# A nanobody against a GGDEF domain from Methylomonas

The target is a GGDEF domain-containing protein from Methylomonas, and the sequence shown may be just one domain of it. The site is a largely helical surface with adjoining loops, where hydrophobic side chains lie among charged and polar ones.

Target sequence: MDIDRFKRINDSYGHIIGDNVIKFVASLMCQFAFPHHHVARYGGEELAIIMPDTTLEEAREICENIRAAMEKSHLRRKANNEVIGIVTISIGIARLQCGENVENFIIRADKALYQAKENGRNRVVC

The binder is a 124-residue nanobody (VHH).

Starting nanobody: EVQLVESGGGLVQPGGSLRLSCAASGRTSDVYRMGWYRQAPGKGRELVAGILRNKDITGYADSVKGRFTISRDNAKNTLYLQMNSLRPEDTAVYYCAFLASSDDGYFDLPKQYWGQGTLVTVSS

Predicted starting complex, target first:
Amino acid sequence: MDIDRFKRINDSYGHIIGDNVIKFVASLMCQFAFPHHHVARYGGEELAIIMPDTTLEEAREICENIRAAMEKSHLRRKANNEVIGIVTISIGIARLQCGENVENFIIRADKALYQAKENGRNRVVC
Amino acid sequence: EVQLVESGGGLVQPGGSLRLSCAASGRTSDVYRMGWYRQAPGKGRELVAGILRNKDITGYADSVKGRFTISRDNAKNTLYLQMNSLRPEDTAVYYCAFLASSDDGYFDLPKQYWGQGTLVTVSS
Repeated sequence: MDIDRFKRINDSYGHIIGDNVIKFVASLMCQFAFPHHHVARYGGEELAIIMPDTTLEEAREICENIRAAMEKSHLRRKANNEVIGIVTISIGIARLQCGENVENFIIRADKALYQAKENGRNRVVC
Repeated sequence: EVQLVESGGGLVQPGGSLRLSCAASGRTSDVYRMGWYRQAPGKGRELVAGILRNKDITGYADSVKGRFTISRDNAKNTLYLQMNSLRPEDTAVYYCAFLASSDDGYFDLPKQYWGQGTLVTVSS
């Protein structure tokens, strides 16, 4: 997962606000995750969810629910209730294939994420 | 605003079964995900089972997998937890939780709505 237009948020509102947006997205992912799923922050604005024992269709539905929930959210600065607006996320999904090494698995997920951004952001691509 | 009321808790012997229910009222059309959490004495609250509102996609903690079954009836706005083969370590206060859009005025953010909890005691 990647937060859409995150550099604009940092440039417009500063890194403290940007960090709070990341925390909100991570919290949302944790709330949608099932007990056997693992949410991790992966670099600055990159977030990952690992879904053992989950089919591709199940992962797609969970990710679409997260994307839709984020799209419906209106984010505000805590201190003054200033409206930051709607912040969306782009999601790439890959399912581990038989015999696939970790590097190729991650590359396929990242390629799907890149495709989500290229297709206009605010979407899930498998 | 979503209000949640759990029922079905009680005292049961090891190996027994209970069915928990969670009745939801208020604005239930903006619910994304539902779940059952439990909190044993002196421990943190843990998610034991979850289900999406719009699909029958479920997930369970390893400690309850194969013994507990989560289900829902969207027409009745009710969430269920069937608990079979109960063990003393399942003793806890069980909470239902709905992840839904907020109606807090300034913030239109999804949040967890919680019930009051229902006690399940598994003891010989």

Residues are numbered sequentially along each chain, not by an antibody scheme. All structures and binding effects here are predictions; none of these binders has been made or tested. Each variant is built on, and compared with, the best design so far, called the baseline.

## CDR2 and the surrounding contacts

The first variant changes binder Gly59 to Ser, in CDR2, and is disfavored by the calculation. Gly59 only grazes target Phe34, Pro35 and His36, and with Ser the binder has no reliable predicted placement. There may be little room for a side chain, or the loop may need glycine's flexibility. Gly59 stays.

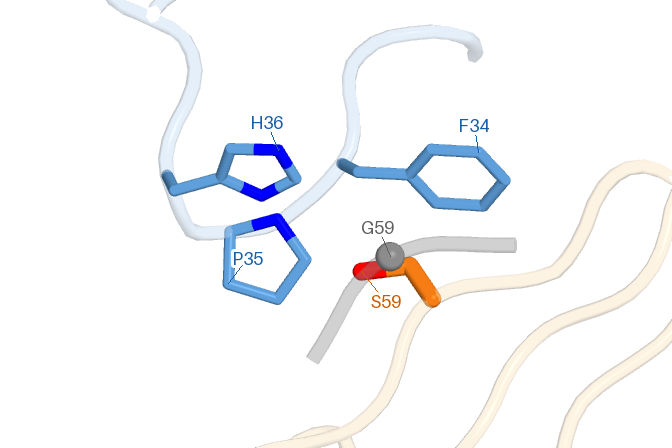
Binder Gly59 to Ser beside target Phe34, Pro35 and His36, with the old side chain gray, the new one orange and target residues blue. Throughout, dashed lines are the polar contacts of just the one model drawn; a bond that most other predictions lack is treated as absent in the text.

Binder Asp30 to Gly, Ile57 to Val and Leu99 to Arg together score below the baseline. In the baseline, Asp30 in CDR1 forms a salt bridge with target Lys72, and Ile57 in CDR2 lies against target Phe34, Glu58, Glu61 and Ile62. Leu99 in CDR3 rests on target Gln31 and Phe32. The variant removes a charge, shortens a hydrophobic side chain and puts a charge into a packing position. Its binding geometry is uncertain, and no single substitution can be blamed.

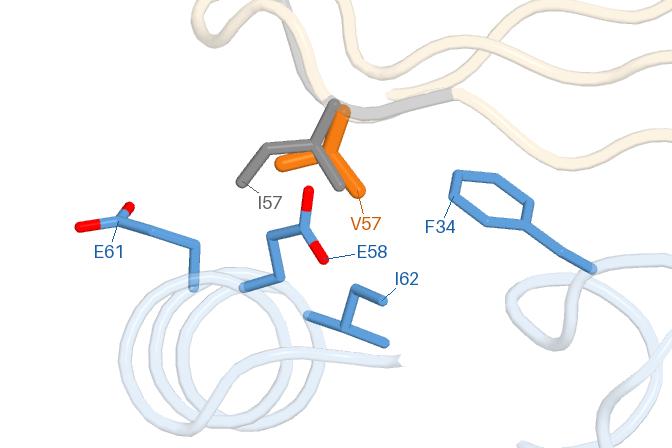
Binder Ile57 to Val near target Phe34, Glu58, Glu61 and Ile62, with the variant superimposed on the earlier design's pose.

With binder Tyr32 to Ser, Leu52 to Gln and Leu109 to Val, the modelled interface deteriorates. Tyr32 in CDR1 originally covers target Phe32 and Ala69, Leu52 in CDR2 meets target Phe34, Glu61 and Ile62, and Leu109 in CDR3 meets target Phe24 and Leu75. Each replacement is smaller or more polar, so lost hydrophobic packing is plausible, although no dependable pose emerges to show it. The baseline is unchanged.

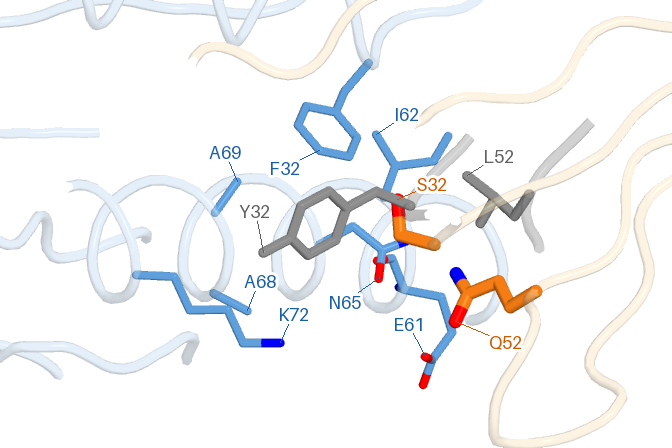
Binder Leu52 to Gln and Tyr32 to Ser, with target residues including Phe32, Glu61, Ile62 and Ala69.

## CDR1 and CDR2 along the target helices

Binder Tyr32 to Phe alone scores level with the baseline. The ring still sits on target Phe32 and Ala69, and now also touches target Lys72. The tyrosine hydroxyl therefore seems dispensable, but removing it brings no advantage and Tyr is retained.

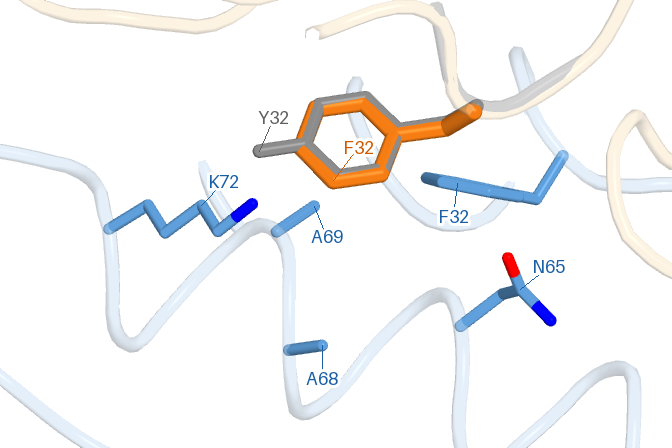
Binder Tyr32 to Phe among target Phe32, Asn65, Ala68, Ala69 and Lys72.

The calculation disfavors the combination of binder Leu52 to Ile, Asn54 to Glu and Leu109 to Met. Both leucines pack against the target in the baseline, whereas Asn54 in CDR2 only brushes target Glu61 and Asn65. A new carboxylate could repel target Glu61, and the reshaped hydrophobic side chains could fit less well. The variant cannot be placed with confidence, so these remain conjectures, and it is set aside.

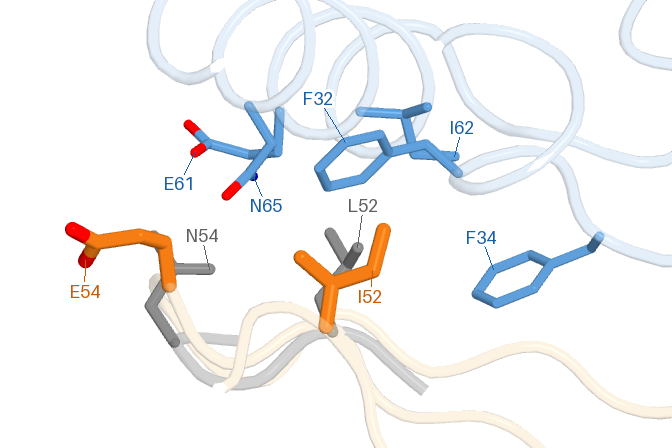
Binder Leu52 to Ile and Asn54 to Glu near target Phe32, Phe34, Glu61, Ile62 and Asn65.

Binder Asn54 to Ser leaves the modelled interaction about as strong as before. Serine turns a marginal contact into hydrogen bonds with target Glu61 and Asn65, and binder Lys55 gains a salt bridge to that same glutamate. However, binder Asp30 loses its bridge to target Lys72. The changes may offset each other, and exposed polar contacts often add little because water competes for them. Asn54 remains.

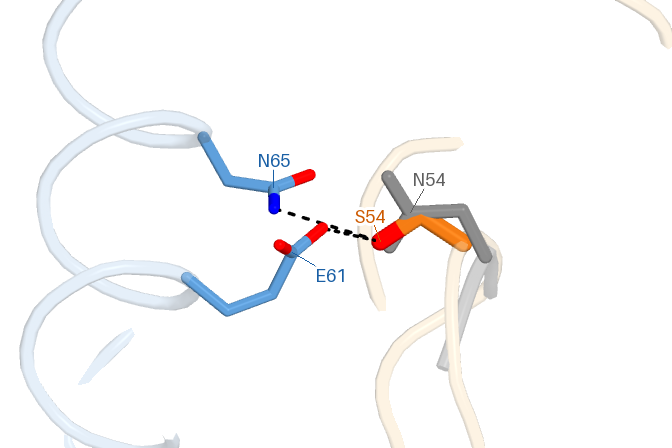
Binder Asn54 to Ser beside target Glu61 and Asn65.

## Binder position 33 and the CDR3 loop

Binder Arg33 to Lys, Phe107 to Asn and Asp108 to Glu together score above the baseline. In CDR1, Arg33 packs against target Gln31, Phe32 and Phe34 and hydrogen-bonds to the Gln31 backbone. Lys keeps that bond and the phenylalanine contacts, and adds a bond to the target Ala33 backbone. In CDR3, Phe107 simply leans on target Arg76, while Asn also bonds to its backbone and touches target Leu75. Glu108 gives up the contact Asp had with target His74 and scarcely reaches target Phe24.

Elsewhere, binder Lys65 pairs with target Asp53, binder Tyr106 meets target His74, and binder Leu109 reaches target Ser27. The binder's Asp30 salt bridge and its Ala61 contact with target Pro35 disappear. The new backbone bonds may explain the gain, but the substitutions cannot be credited separately. All three enter the baseline.

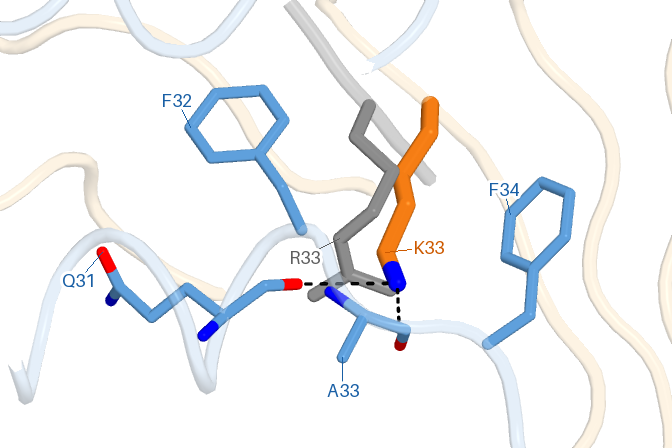
Binder Arg33 to Lys beside target Gln31, Phe32, Ala33 and Phe34.

Binder Lys33 to Gln makes the modelled interaction much stronger. Gln bonds to the backbone of target Gln31 and Phe32, rather than Gln31 and Ala33, and keeps the Phe32 packing while leaving Phe34. Binder Tyr32 now reaches target Asn65, binder Leu52 regains target Ile62, and binder Asn107 forms a main-chain bond with target Ser73, though binder Ile57 leaves target Phe34. A neutral amide can plausibly satisfy backbone groups without the cost of burying a charge beside aromatic rings. Gln33 is carried forward.

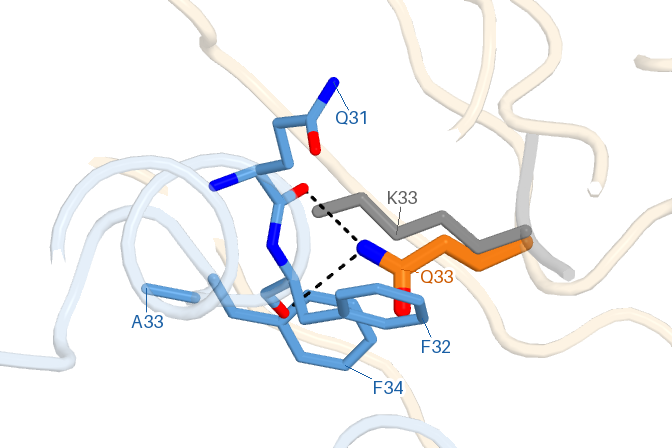
Binder Lys33 to Gln beside target Gln31, Phe32, Ala33 and Phe34.

A variant carrying binder Tyr32 to Val, Ser101 to Asp and Asn107 to Arg scores far below this baseline. Val32 holds target Phe32 but loses Asn65 and Ala69. Asp101 in CDR3 replaces serine's hydrogen bond to target Lys72 with a salt bridge and touches target Ala69. Arg107 keeps the main-chain bond to target His74 but loses asparagine's links to target Ser73, Leu75 and Arg76, and binder Glu108 also releases target Ser73. The losses around binder positions 32 and 107 probably outweigh the new ion pair, and the variant is dropped.

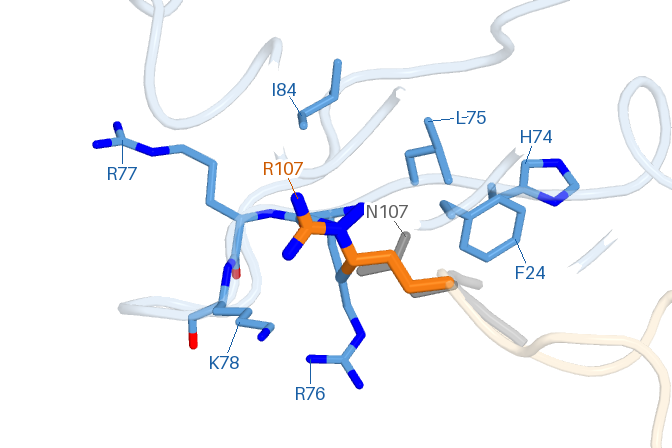
Binder Asn107 to Arg, with target residues including His74, Leu75, Arg76 and Arg77.

Returning binder Gln33 to Arg is strongly disfavored by the calculation. Arg keeps the bond to the target Gln31 backbone and touches target Phe34, but loses the bond to the Phe32 backbone. Binder Asp30 recovers its salt bridge and binder Leu52 and Ile57 gain packing, while binder Tyr32, Lys65 and Tyr106 lose target Asn65, Asp53 and His74, respectively. Gln has now outscored both Lys and Arg, which suggests that a long cationic side chain suits this spot poorly. Gln33 stays.

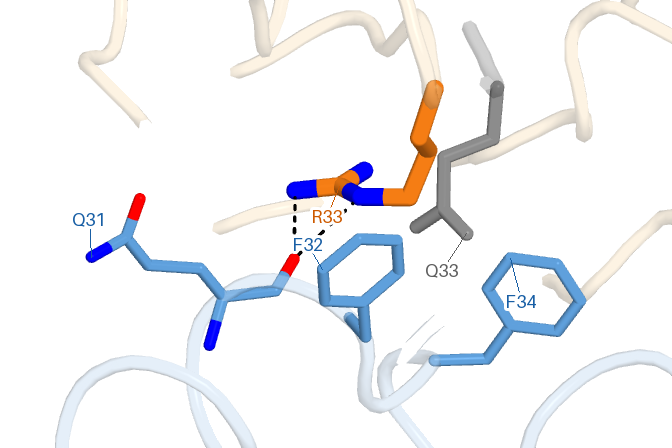
Binder Gln33 to Arg beside target Gln31, Phe32 and Phe34.

## The aromatic patch and the target's His74 loop

Binder Leu52 to Val scores about the same as the baseline. The shorter side chain keeps target Phe34 but no longer reaches Ile62. Meanwhile binder Gln33 picks up target Phe34 and binder Ala61 meets target Pro35, perhaps compensating. Leu52 is kept.

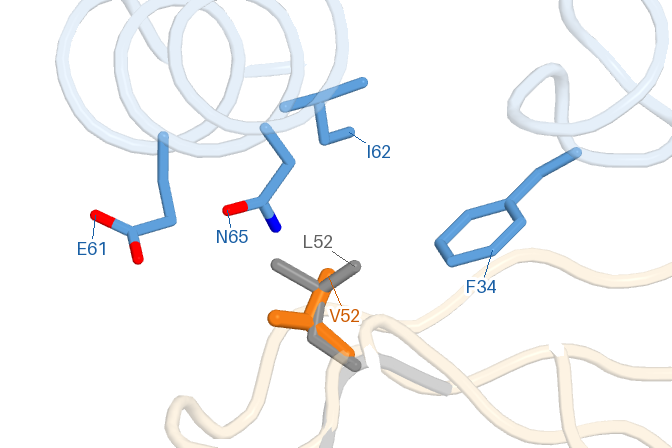
Binder Leu52 to Val near target Phe34, Glu61, Ile62 and Asn65.

Changing binder Gly105 to Asp, in CDR3, weakens the modelled interaction. The glycine backbone hydrogen-bonds to target His74, whereas Asp makes no lasting target contact. Main-chain bonds from binder Asn107 to target His74 and from binder Glu108 to target Ser73 vanish too. Glycine probably permits a loop shape that aligns these backbones, and it remains in place.

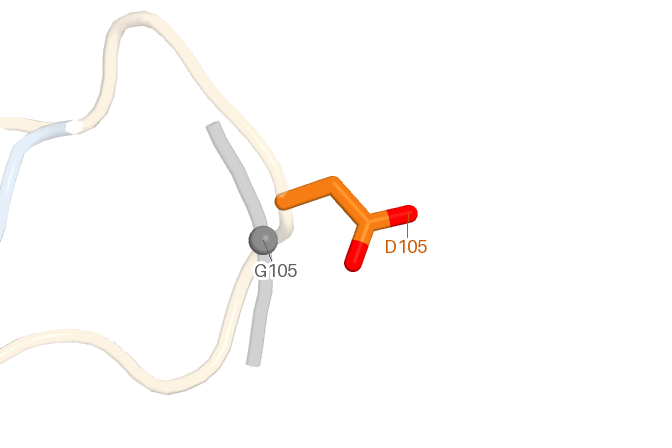
Binder Gly105 to Asp, with no target residue close enough to be drawn.

With binder Leu99 to Gly, the modelled interface deteriorates sharply. Leucine's packing on target Gln31 and Phe32 is gone, and glycine offers no stable contact in its place. Binder Tyr32 also loses target Asn65 and Ala69, and binder Gln33 loses its bond to the target Phe32 backbone, although binder Ile57 regains target Phe34. Leu99 thus appears to support CDR1 as well as covering the target, and it is retained.

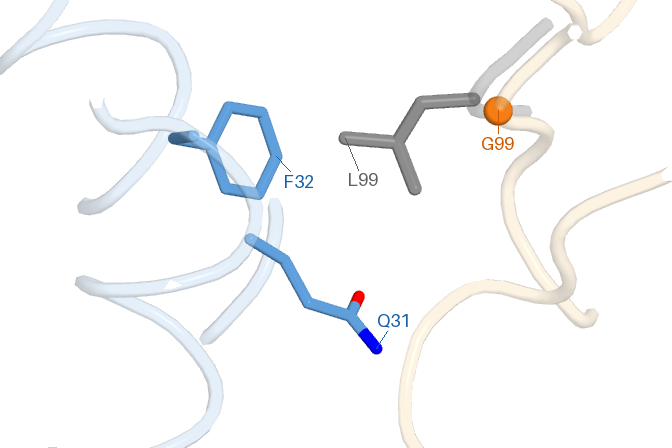
Binder Leu99 to Gly beside target Gln31 and Phe32.

Binder Asn107 to Lys scores far below the baseline. Asn ties into the backbone of target Ser73, His74 and Arg76 and packs on Leu75, while Lys merely skims His74 and Arg76. Binder Glu108, Leu109 and Pro110 also lose target Ser73, Leu28 and Phe32, respectively. A long positive side chain near target Arg76 may dislodge this stretch of CDR3, consistent with the earlier Arg107 variant. Asn107 stays.

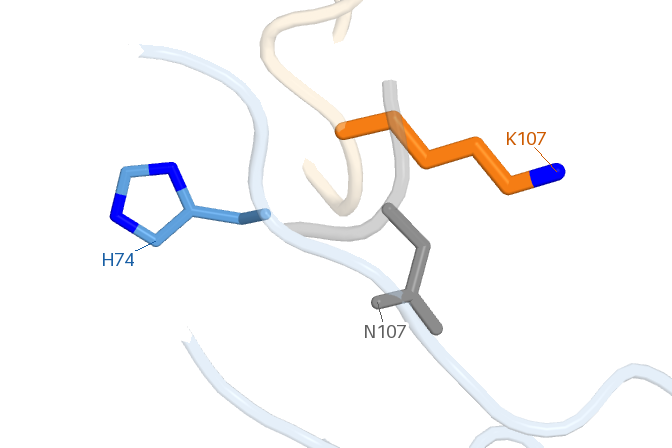
Binder Asn107 to Lys near target His74, with the old binder superimposed on the new pose.

Binder Tyr32 to Trp is favored by the calculation. The indole keeps tyrosine's contacts with target Phe32, Asn65 and Ala69 and extends to Ala68. Binder Asp30 and Asp103 also gain salt bridges to target Lys72. The small target alanines probably leave room for a broader ring, which fits Phe doing no better than Tyr. Trp32 joins the baseline.

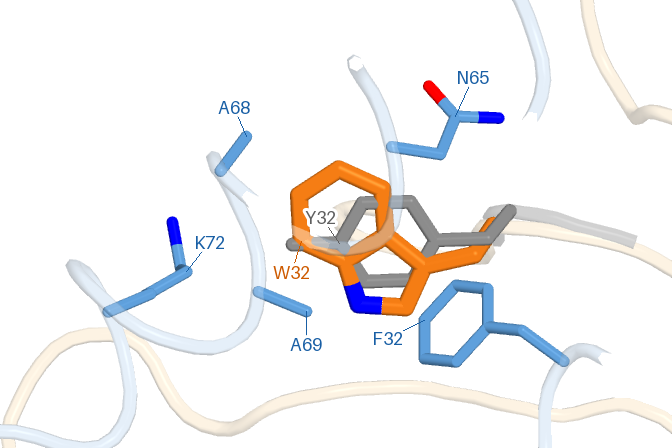
Binder Tyr32 to Trp among target Phe32, Asn65, Ala68, Ala69 and Lys72.

## The interface as a whole

This last variant is the best overall, scoring far above the start with a confidently predicted interface. Its net substitutions are Tyr32 to Trp, Arg33 to Gln, Phe107 to Asn and Asp108 to Glu.

Final nanobody: EVQLVESGGGLVQPGGSLRLSCAASGRTSDVWQMGWYRQAPGKGRELVAGILRNKDITGYADSVKGRFTISRDNAKNTLYLQMNSLRPEDTAVYYCAFLASSDDGYNELPKQYWGQGTLVTVSS

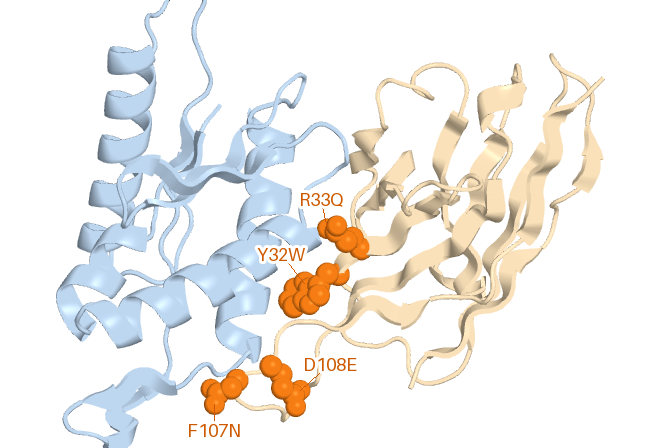
The whole final complex, with the target pale blue, the binder pale orange and side chains that differ from the start as orange spheres.

The predictions favor surrounding target Phe32 with a large aromatic at binder position 32, a neutral Gln at 33 that bonds to the target backbone, and Leu at 99. Along target Ser73 to Arg76, they favor backbone pairing supported by binder Gly105 and Asn107. Binder Leu109 and Pro110 cover the helix bearing target Phe24 and Leu28, and binder Leu47 and Leu52 cover target Phe34, with Val tolerated at 52. Acidic binder residues complement target Lys72, though those salt bridges alone do not track the outcomes.

The calculations argue against Lys or Arg at binder positions 33 and 107, against removing the Leu99 side chain, and against Ser for Gly59 or Asp for Gly105. Small residues at binder position 32 also look unpromising, although they appear only in combined variants.